A binder for this site on MJ0572, an uncharacterized protein from Methanocaldococcus jannaschii, faces a mixed chemical problem. The target's helices present aromatic and aliphatic side chains among charged and polar ones, so the binder must cover greasy surface without stranding groups that would rather be in water.

Target sequence: MDENIKKAEYYYKKGVEVGNKGDVEKALEYFNKAIELNPFYRDAWFNKALALRILGRYEEARECFFRGLAVEKHLTHKKYNSDDEK

Starting nanobody (VHH) sequence: QWQLVESGGGLVQAGGSLRLSCTASGFTIDNFVLGWYRQTAGNEREWVAFIFDNGDALYADSVEGRFTISRDNAKNTVYLQMNSLKPEDTAVYYCAAQRMRRGHFDANFYWGQGTPVTVSS

Folding the sequences together gives this model.
């Protein structure tokens, strides 16, 4: 398993934990770390968008949500066109 | 139980229009981002349009300028107005919702059962 993917999952889960306890600014930091390690982490983009909306940073949130959708589409196209899928 | 129910699908000639509706039950849409996906046979769902709680919208490149998403919180409903339809818009259209609320960092989507749209050439 890719070490960066495992680290990204760790930071994502920390972001969810602290965000659900109300520390939304810390959650945003953790989601940023997860995305840095795995830029194709769809859920980290969506939860970053949520954190940004709660903080009132609406344009940034919209862009992060769009990036989550773009990641989702990329992963779908990769899976659809993968030789492993054939 | 939380449900999303789509309606308004059907058969239409290329160049025509349809309006899809999606009504939520068991929750109010006020603090949700809502959207539409579509799926053709043998493919994964792909996003079409999304609308935020403040009315901001996002569109996939393939539908921008032709489709308009809107929401009516009082009716607990999101709409997709589909104009200038093409045969490649043929798909099952699914409503999707994601909670945008403090304390709910889960990234889960809630899904409808889908409404089929066929655009004949």
């Amino acid at each position: 398993m890719d070490e960066n993917i495992k680290k990204a999952e760790y930071y994502y889960k920390k972001g969810v934990e602290v965000g659900n306890k109300g520390d939304v600014e810390k959650a945003l930091e953790y989601f940023n770390k997860a995305i840095e390690l795995n830029p194709f982490y769809r859920d980290a983009w969506f939860n970053k968008a949520l954190a940004l909306r709660i903080l009132g940073r609406y344009e940034e949130a919209r862009e992060c949500f769009f990036r989550g959708l773009a990641v989702e589409k990329h992963l779908t196209h990769k899976k659809y066109n993968s030789d492993d899928e054939k | 139980q939380w449900q999303l129910v789509e309606s308004g699908g059907g058969l239409v000639q290329a160049g025509g229009s349809l309006r899809l509706s999606c009504t939520a039950s068991g929750f109010t849409i006020d603090n949700f981002v809502l959207g539409w996906y579509r799926q053709t046979a043998g493919n994964e769902r792909e996003w079409v349009a999304f609308i935020f709680d403040n009315g901001d919208a996002l569109y996939a490149d393939s539908v921008e300028g032709r489709f308009t998403i809107s929401r009516d919180n009082a009716k607990n409903t999101v709409y997709l107005q589909m104009n200038s339809l093409k045969p490649e818009d043929t798909a099952v259209y699914y409503c999707a919702a994601q909670r945008m609320r403090r304390g709910h960092f889960d990234a889960n989507f809630y899904w409808g059962q889908g409404t089929p749209v066929t655009v004949s050439s």

All structures and binding effects described here are computed predictions, and none is a laboratory measurement. Numbering runs sequentially along each chain, without an antibody numbering scheme. Each mutant is built on and compared with the working design, the best so far.

Initially, the binder's CDR3 loop places F105 among target residues including V16, F31 and L50. CDR2 meets target R53 and R62, while binder W47 and F50 cover target F65, F66 and L69.

## Mutant 1

Q: What does H104Y do in CDR3?

A: Predicted binding is unchanged, so H104 stays. Either residue hydrogen-bonds to target N20 through its backbone, which may explain why the choice of ring matters little.

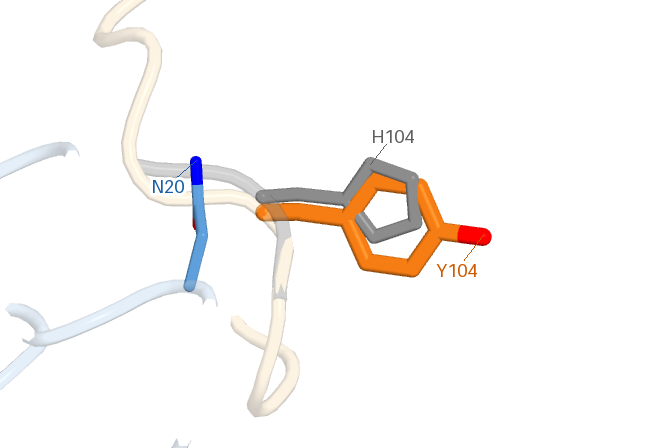
H104Y near target N20, with the old side chain gray, the new one orange and target residues blue. Only one of the repeated predictions is pictured each time, with dashes for its possible hydrogen bonds; the text goes by what most predictions agree on, which may be fewer bonds.

## Mutant 2

Q: How does M100F, also in CDR3, fare?

A: The modelled interface improves, and F100 joins the working design. Methionine touches target L50 and R53; phenylalanine keeps both and reaches A49. Its broad, rigid ring plausibly covers this helical surface more fully.

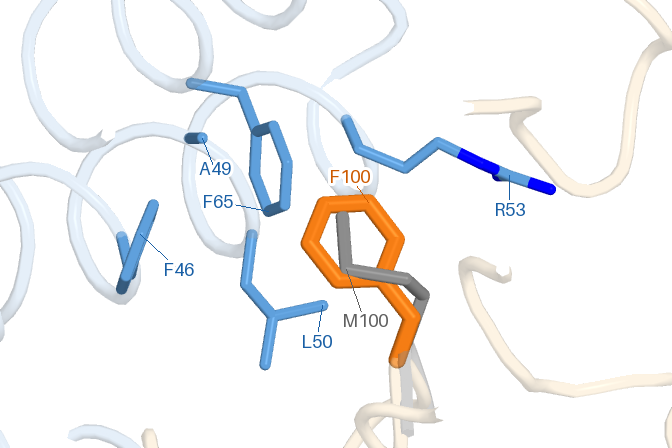
M100F beside target F46, A49, L50, R53 and F65.

## Mutant 3

Q: What happens when F100E puts a charge there?

A: It is predicted to impair binding severely, so F100 remains. Glutamate forms a salt bridge with target R53 and still touches L50, but loses A49. Stripping water from a carboxylate in these largely nonpolar surroundings probably costs more than the bridge repays.

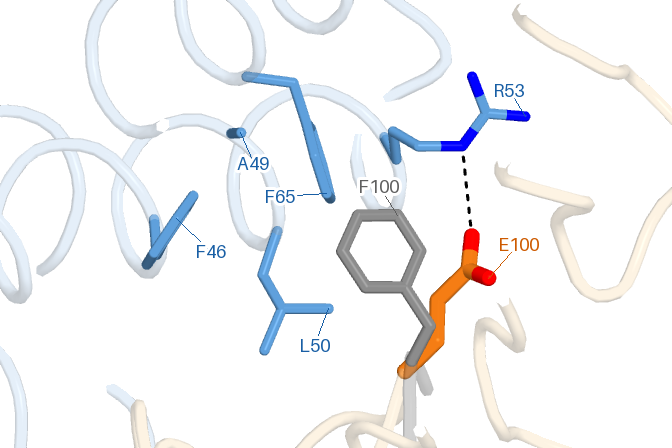
F100E beside target F46, A49, L50, R53 and F65.

## Mutant 4

Q: What follows from D106T in CDR3?

A: Predicted binding is reduced, and D106 stays. Aspartate only grazes target N47, whereas threonine contacts K86 at the target's C-terminus. The contacts do not explain the decline.

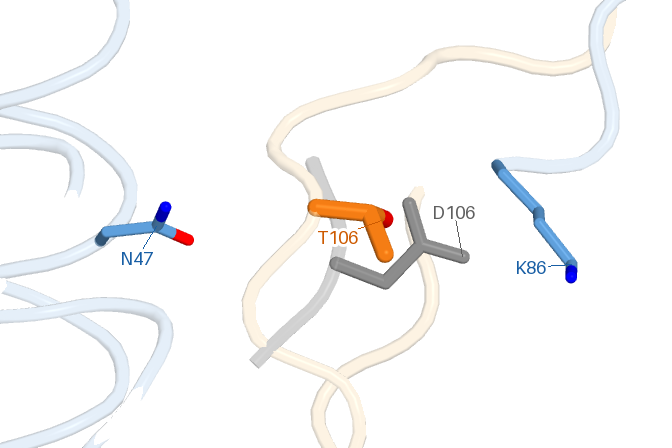
D106T with target N47 and K86.

## Mutant 5

Q: How does the design respond to A57T in CDR2?

A: It is more likely to bind, by the model, and T57 is carried forward. A marginal contact with target R62 becomes a backbone hydrogen bond. Alanine makes that same bond in the starting design, however, so the reason for the gain is unclear.

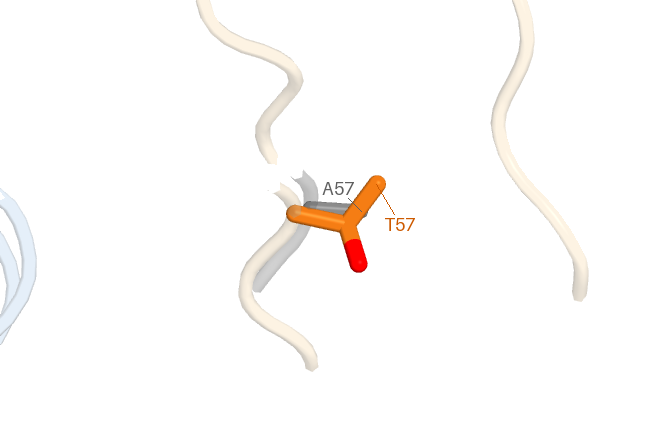
A57T, with no target residue close enough to be drawn.

## Mutant 6

Q: What is the effect of trading acid for amide with D106N?

A: Predicted binding is probably reduced, and the edit is not kept. Aspartate lightly brushes target Y12 and N47, while asparagine makes a backbone hydrogen bond to N47. Losses elsewhere may outweigh it: binder T57 drops its bond to target R62, and binder F100 parts from target A49 and F65.

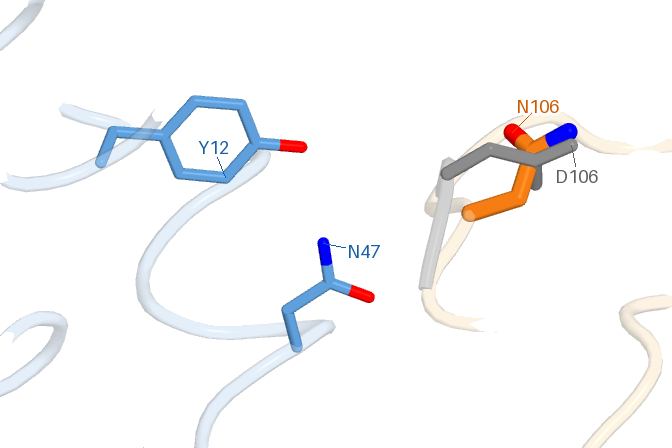
D106N with target Y12 and N47.

## Mutant 7

Q: What does R102I/A107T do to the CDR3 interface?

A: The modelled interface deteriorates sharply, and both edits are dropped. Arginine at 102 rests against target I54, whereas isoleucine meets G22 and V24. Threonine at 107 keeps alanine's contacts with target D43 and F46 and adds a hydrogen bond to D43. The loop may sit less comfortably, but neither edit can be blamed alone.

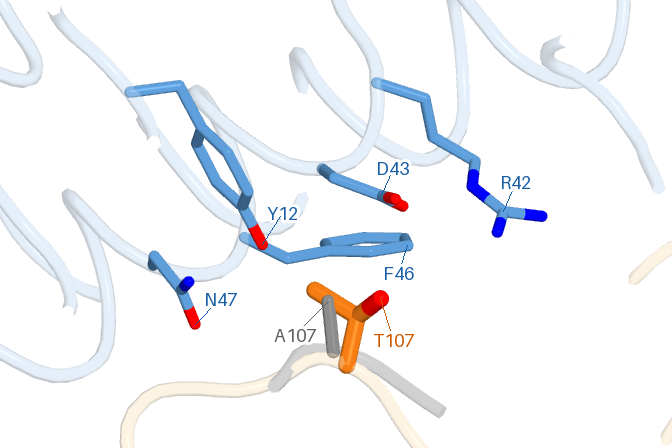
A107T among target Y12, R42, D43, F46 and N47.

## Mutant 8

Q: How does F100M/R101V compare?

A: Predicted binding is essentially unchanged, and the working design stands. Methionine keeps target L50 and R53 but gives up A49 and F65. Valine at 101, like arginine, scarcely reaches target L50 and I54. Given mutant 2, either phenylalanine's advantage depends on context or valine offsets its loss.

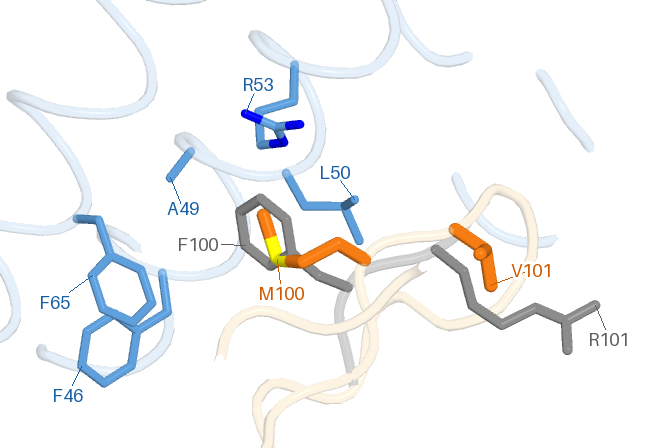
F100M/R101V with target F46, A49, L50, R53 and F65.

## Mutant 9

Q: What comes of N54D/T57A in CDR2?

A: The pair is expected to reduce affinity slightly and is set aside. Position 54 exchanges a faint contact with target Y58 for a salt bridge to R53, and alanine at 57 retains the backbone bond to target R62. These contacts offer no clear cause for the dip.

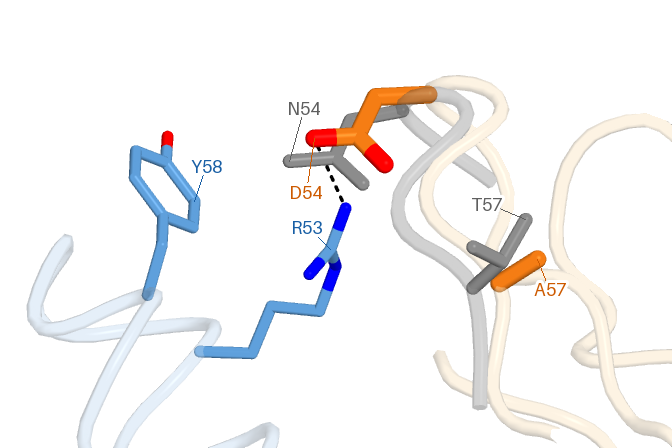
N54D/T57A with target R53 and Y58.

## Mutant 10

Q: What does R101V/G103H change in CDR3?

A: The design is about as likely to bind, by the model, and neither edit is adopted. Position 101 remains peripheral. Where glycine hardly meets target N20, histidine leans on it and hydrogen-bonds to its backbone. Binder F105 loses its own packing against N20, so the changes may cancel.

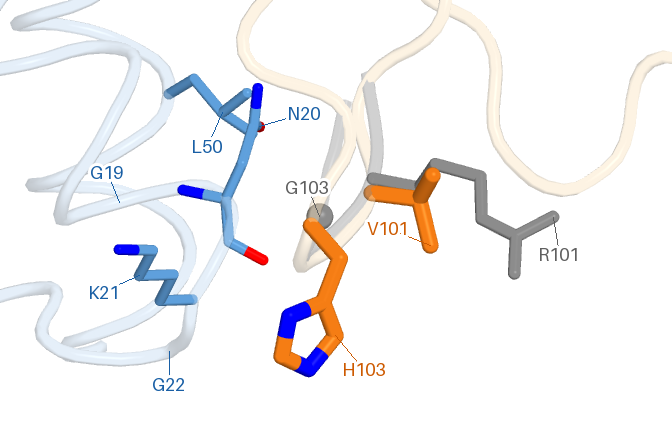
R101V/G103H with target G19, N20, K21, G22 and L50.

## Mutant 11

Q: Where does T57A/R101V leave the design?

A: Predicted binding is unchanged, so T57 and R101 stay. Alanine preserves the backbone bond to target R62, and valine stays at the fringe of target L50 and I54. Neither original side chain appears essential in this combination.

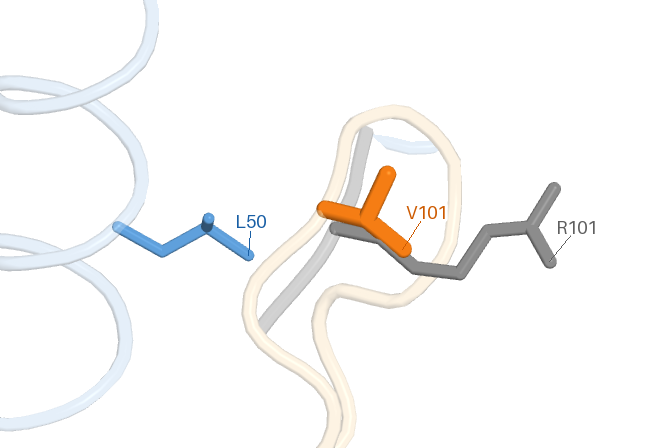
R101V near target L50.

## Mutant 12

Q: What happens with R102P in CDR3?

A: Predicted binding is greatly reduced, and R102 is retained. Proline still touches target I54, but binder F100 loses target A49 and F65, and binder L58 also leaves F65. Proline restricts the backbone and lacks an amide hydrogen, so it may distort the loop.

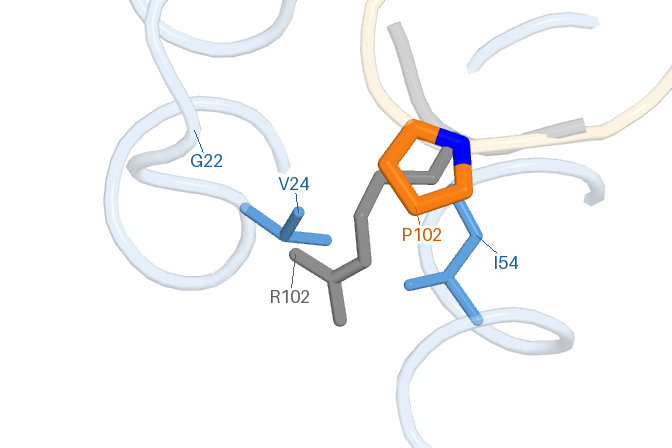
R102P with target G22, V24 and I54.

## Mutant 13

Q: And what of A107P, farther along the loop?

A: The modelled interface holds about level, and A107 stays. Proline contacts target D43 and F46 just as alanine does, suggesting that the backbone here accommodates its ring. Binder F100 again loses target A49 and F65, so that loss alone cannot explain mutant 12.

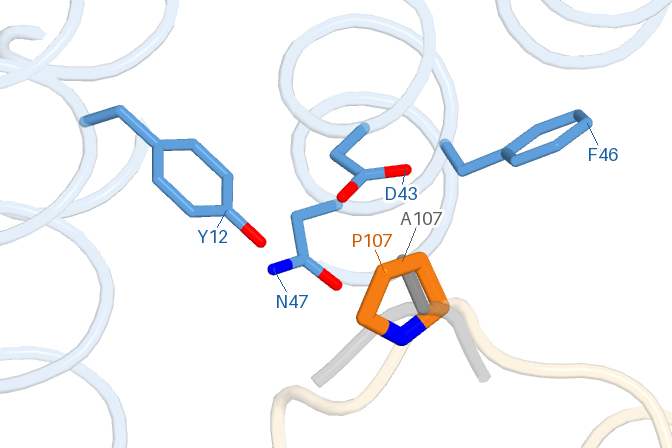
A107P with target Y12, D43, F46 and N47.

## Mutant 14

Q: What does adding a side chain with G103N do?

A: It leaves predicted binding unchanged, and G103 remains. Asparagine lies closer against target N20 than glycine does, but binder H104 loses its bond to N20 and binder F105 its packing there. Neighbouring residues seem to trade contacts with the same partner.

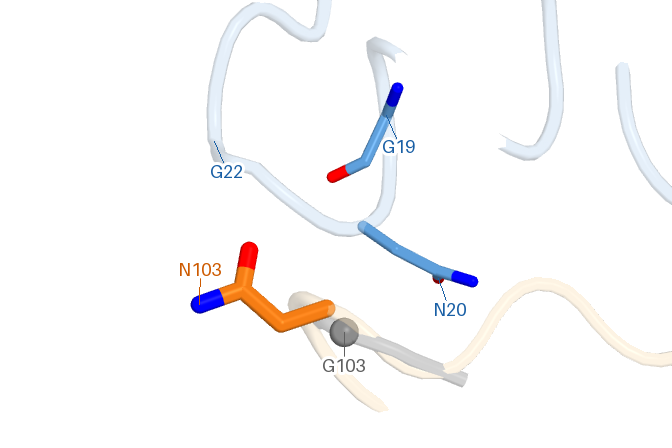
G103N with target G19, N20 and G22.

## Mutant 15

Q: How does the combination N54D/D106N fare?

A: It is expected to enhance affinity slightly, and both edits enter the working design. Position 54 goes from skimming target Y58 to a salt bridge with R53, while binder D56 gains one with target R62. Position 106, formerly in faint contact, now lies against target Y12 and V16, hydrogen-bonds to Y12 and makes a backbone bond to N47.

Added charge pairing and closer loop contact plausibly help together. Neither edit earns sole credit, since mutants 6 and 9 each contain one and show no gain.

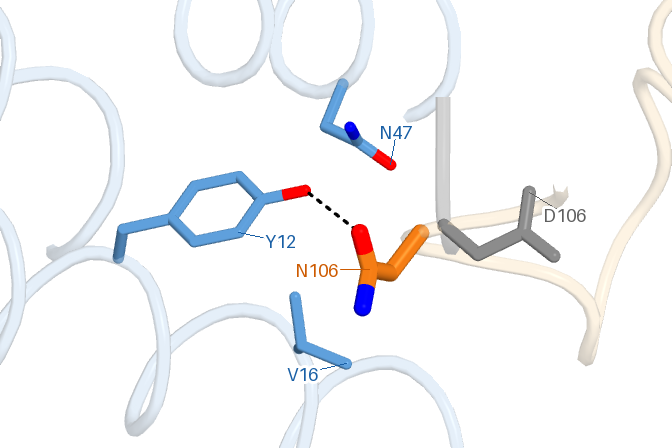
D106N with target Y12, V16 and N47.

## Mutant 16

Q: What results from enlarging aromatics in CDR2 and CDR3 with F50W/F105Y?

A: The design is far less likely to bind, by the model, so both phenylalanines stay. Tryptophan at 50 keeps target F65 and L69, but binder Y37 loses its hold on target E72. Tyrosine at 105 remains in the pocket yet no longer packs against target N20, V24 or I54. Its hydroxyl may suit this mostly nonpolar pocket poorly, or tryptophan may crowd its neighbours; the effects cannot be separated.

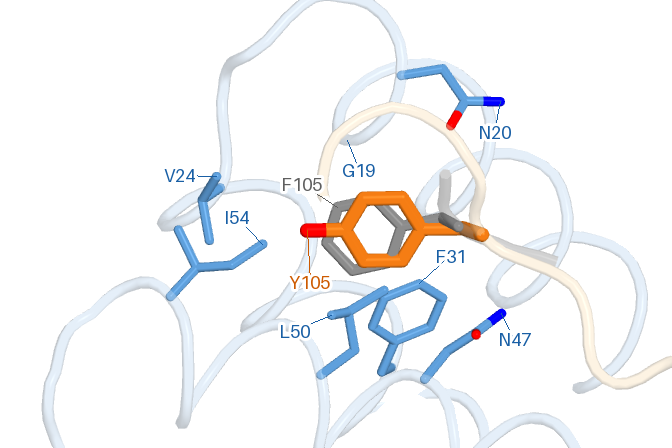
F105Y among target G19, N20, V24, F31, N47, L50 and I54.

## Mutant 17

Q: What does removing a CDR2 charge with D53Q do?

A: It is predicted to impair binding, and D53 is kept. The salt bridge to target R53 becomes a hydrogen bond, and binder N106 loses target Y12. A neutral amide is probably a poorer partner for this arginine than a carboxylate.

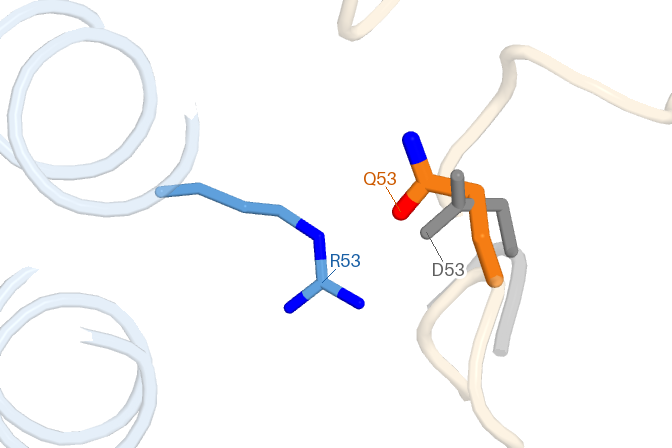
D53Q with target R53.

## What the target wants

The best design is mutant 15, which carries N54D/A57T/M100F/D106N. Its predicted binding is greatly improved over the start, and its interface is modelled with confidence.

Final sequence: QWQLVESGGGLVQAGGSLRLSCTASGFTIDNFVLGWYRQTAGNEREWVAFIFDDGDTLYADSVEGRFTISRDNAKNTVYLQMNSLKPEDTAVYYCAAQRFRRGHFNANFYWGQGTPVTVSS

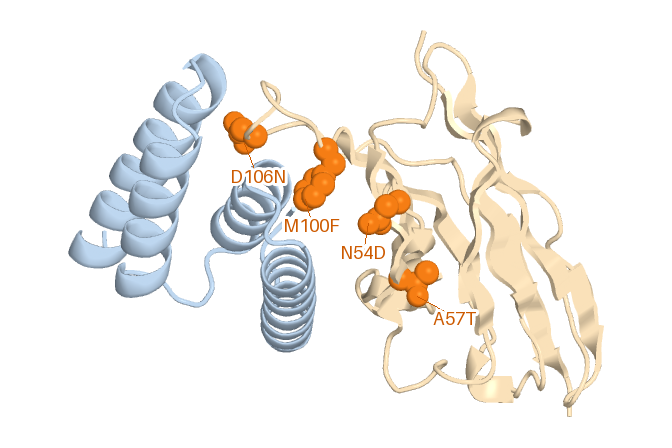
The final complex, with the target pale blue, the binder pale orange and side chains that differ from the start as orange spheres.

The predictions favor an aromatic core with well-matched polar edges. Binder F105 fills the pocket lined by target V16, V24, F31, L50 and I54, while binder F100 covers target A49, L50, R53 and F65. Binder W47, F50, F52 and L58 extend the nonpolar contact across target F65, F66 and L69, though none is tested alone.

Facing target R53 and R62, the favored design is acidic at binder positions 53, 54 and 56, with the clearest evidence for D53. N106 is favored only alongside D54, and T57 helps for uncertain reasons. Binder positions 101, 103 and 104 accept the substitutions tried without net gain, as 107 accepts proline.

The predictions argue against glutamate at binder position 100, proline at 102, threonine at 106, neutralizing D53, and the pairs R102I/A107T and F50W/F105Y. They favor adding polar contacts only where the existing nonpolar fit survives.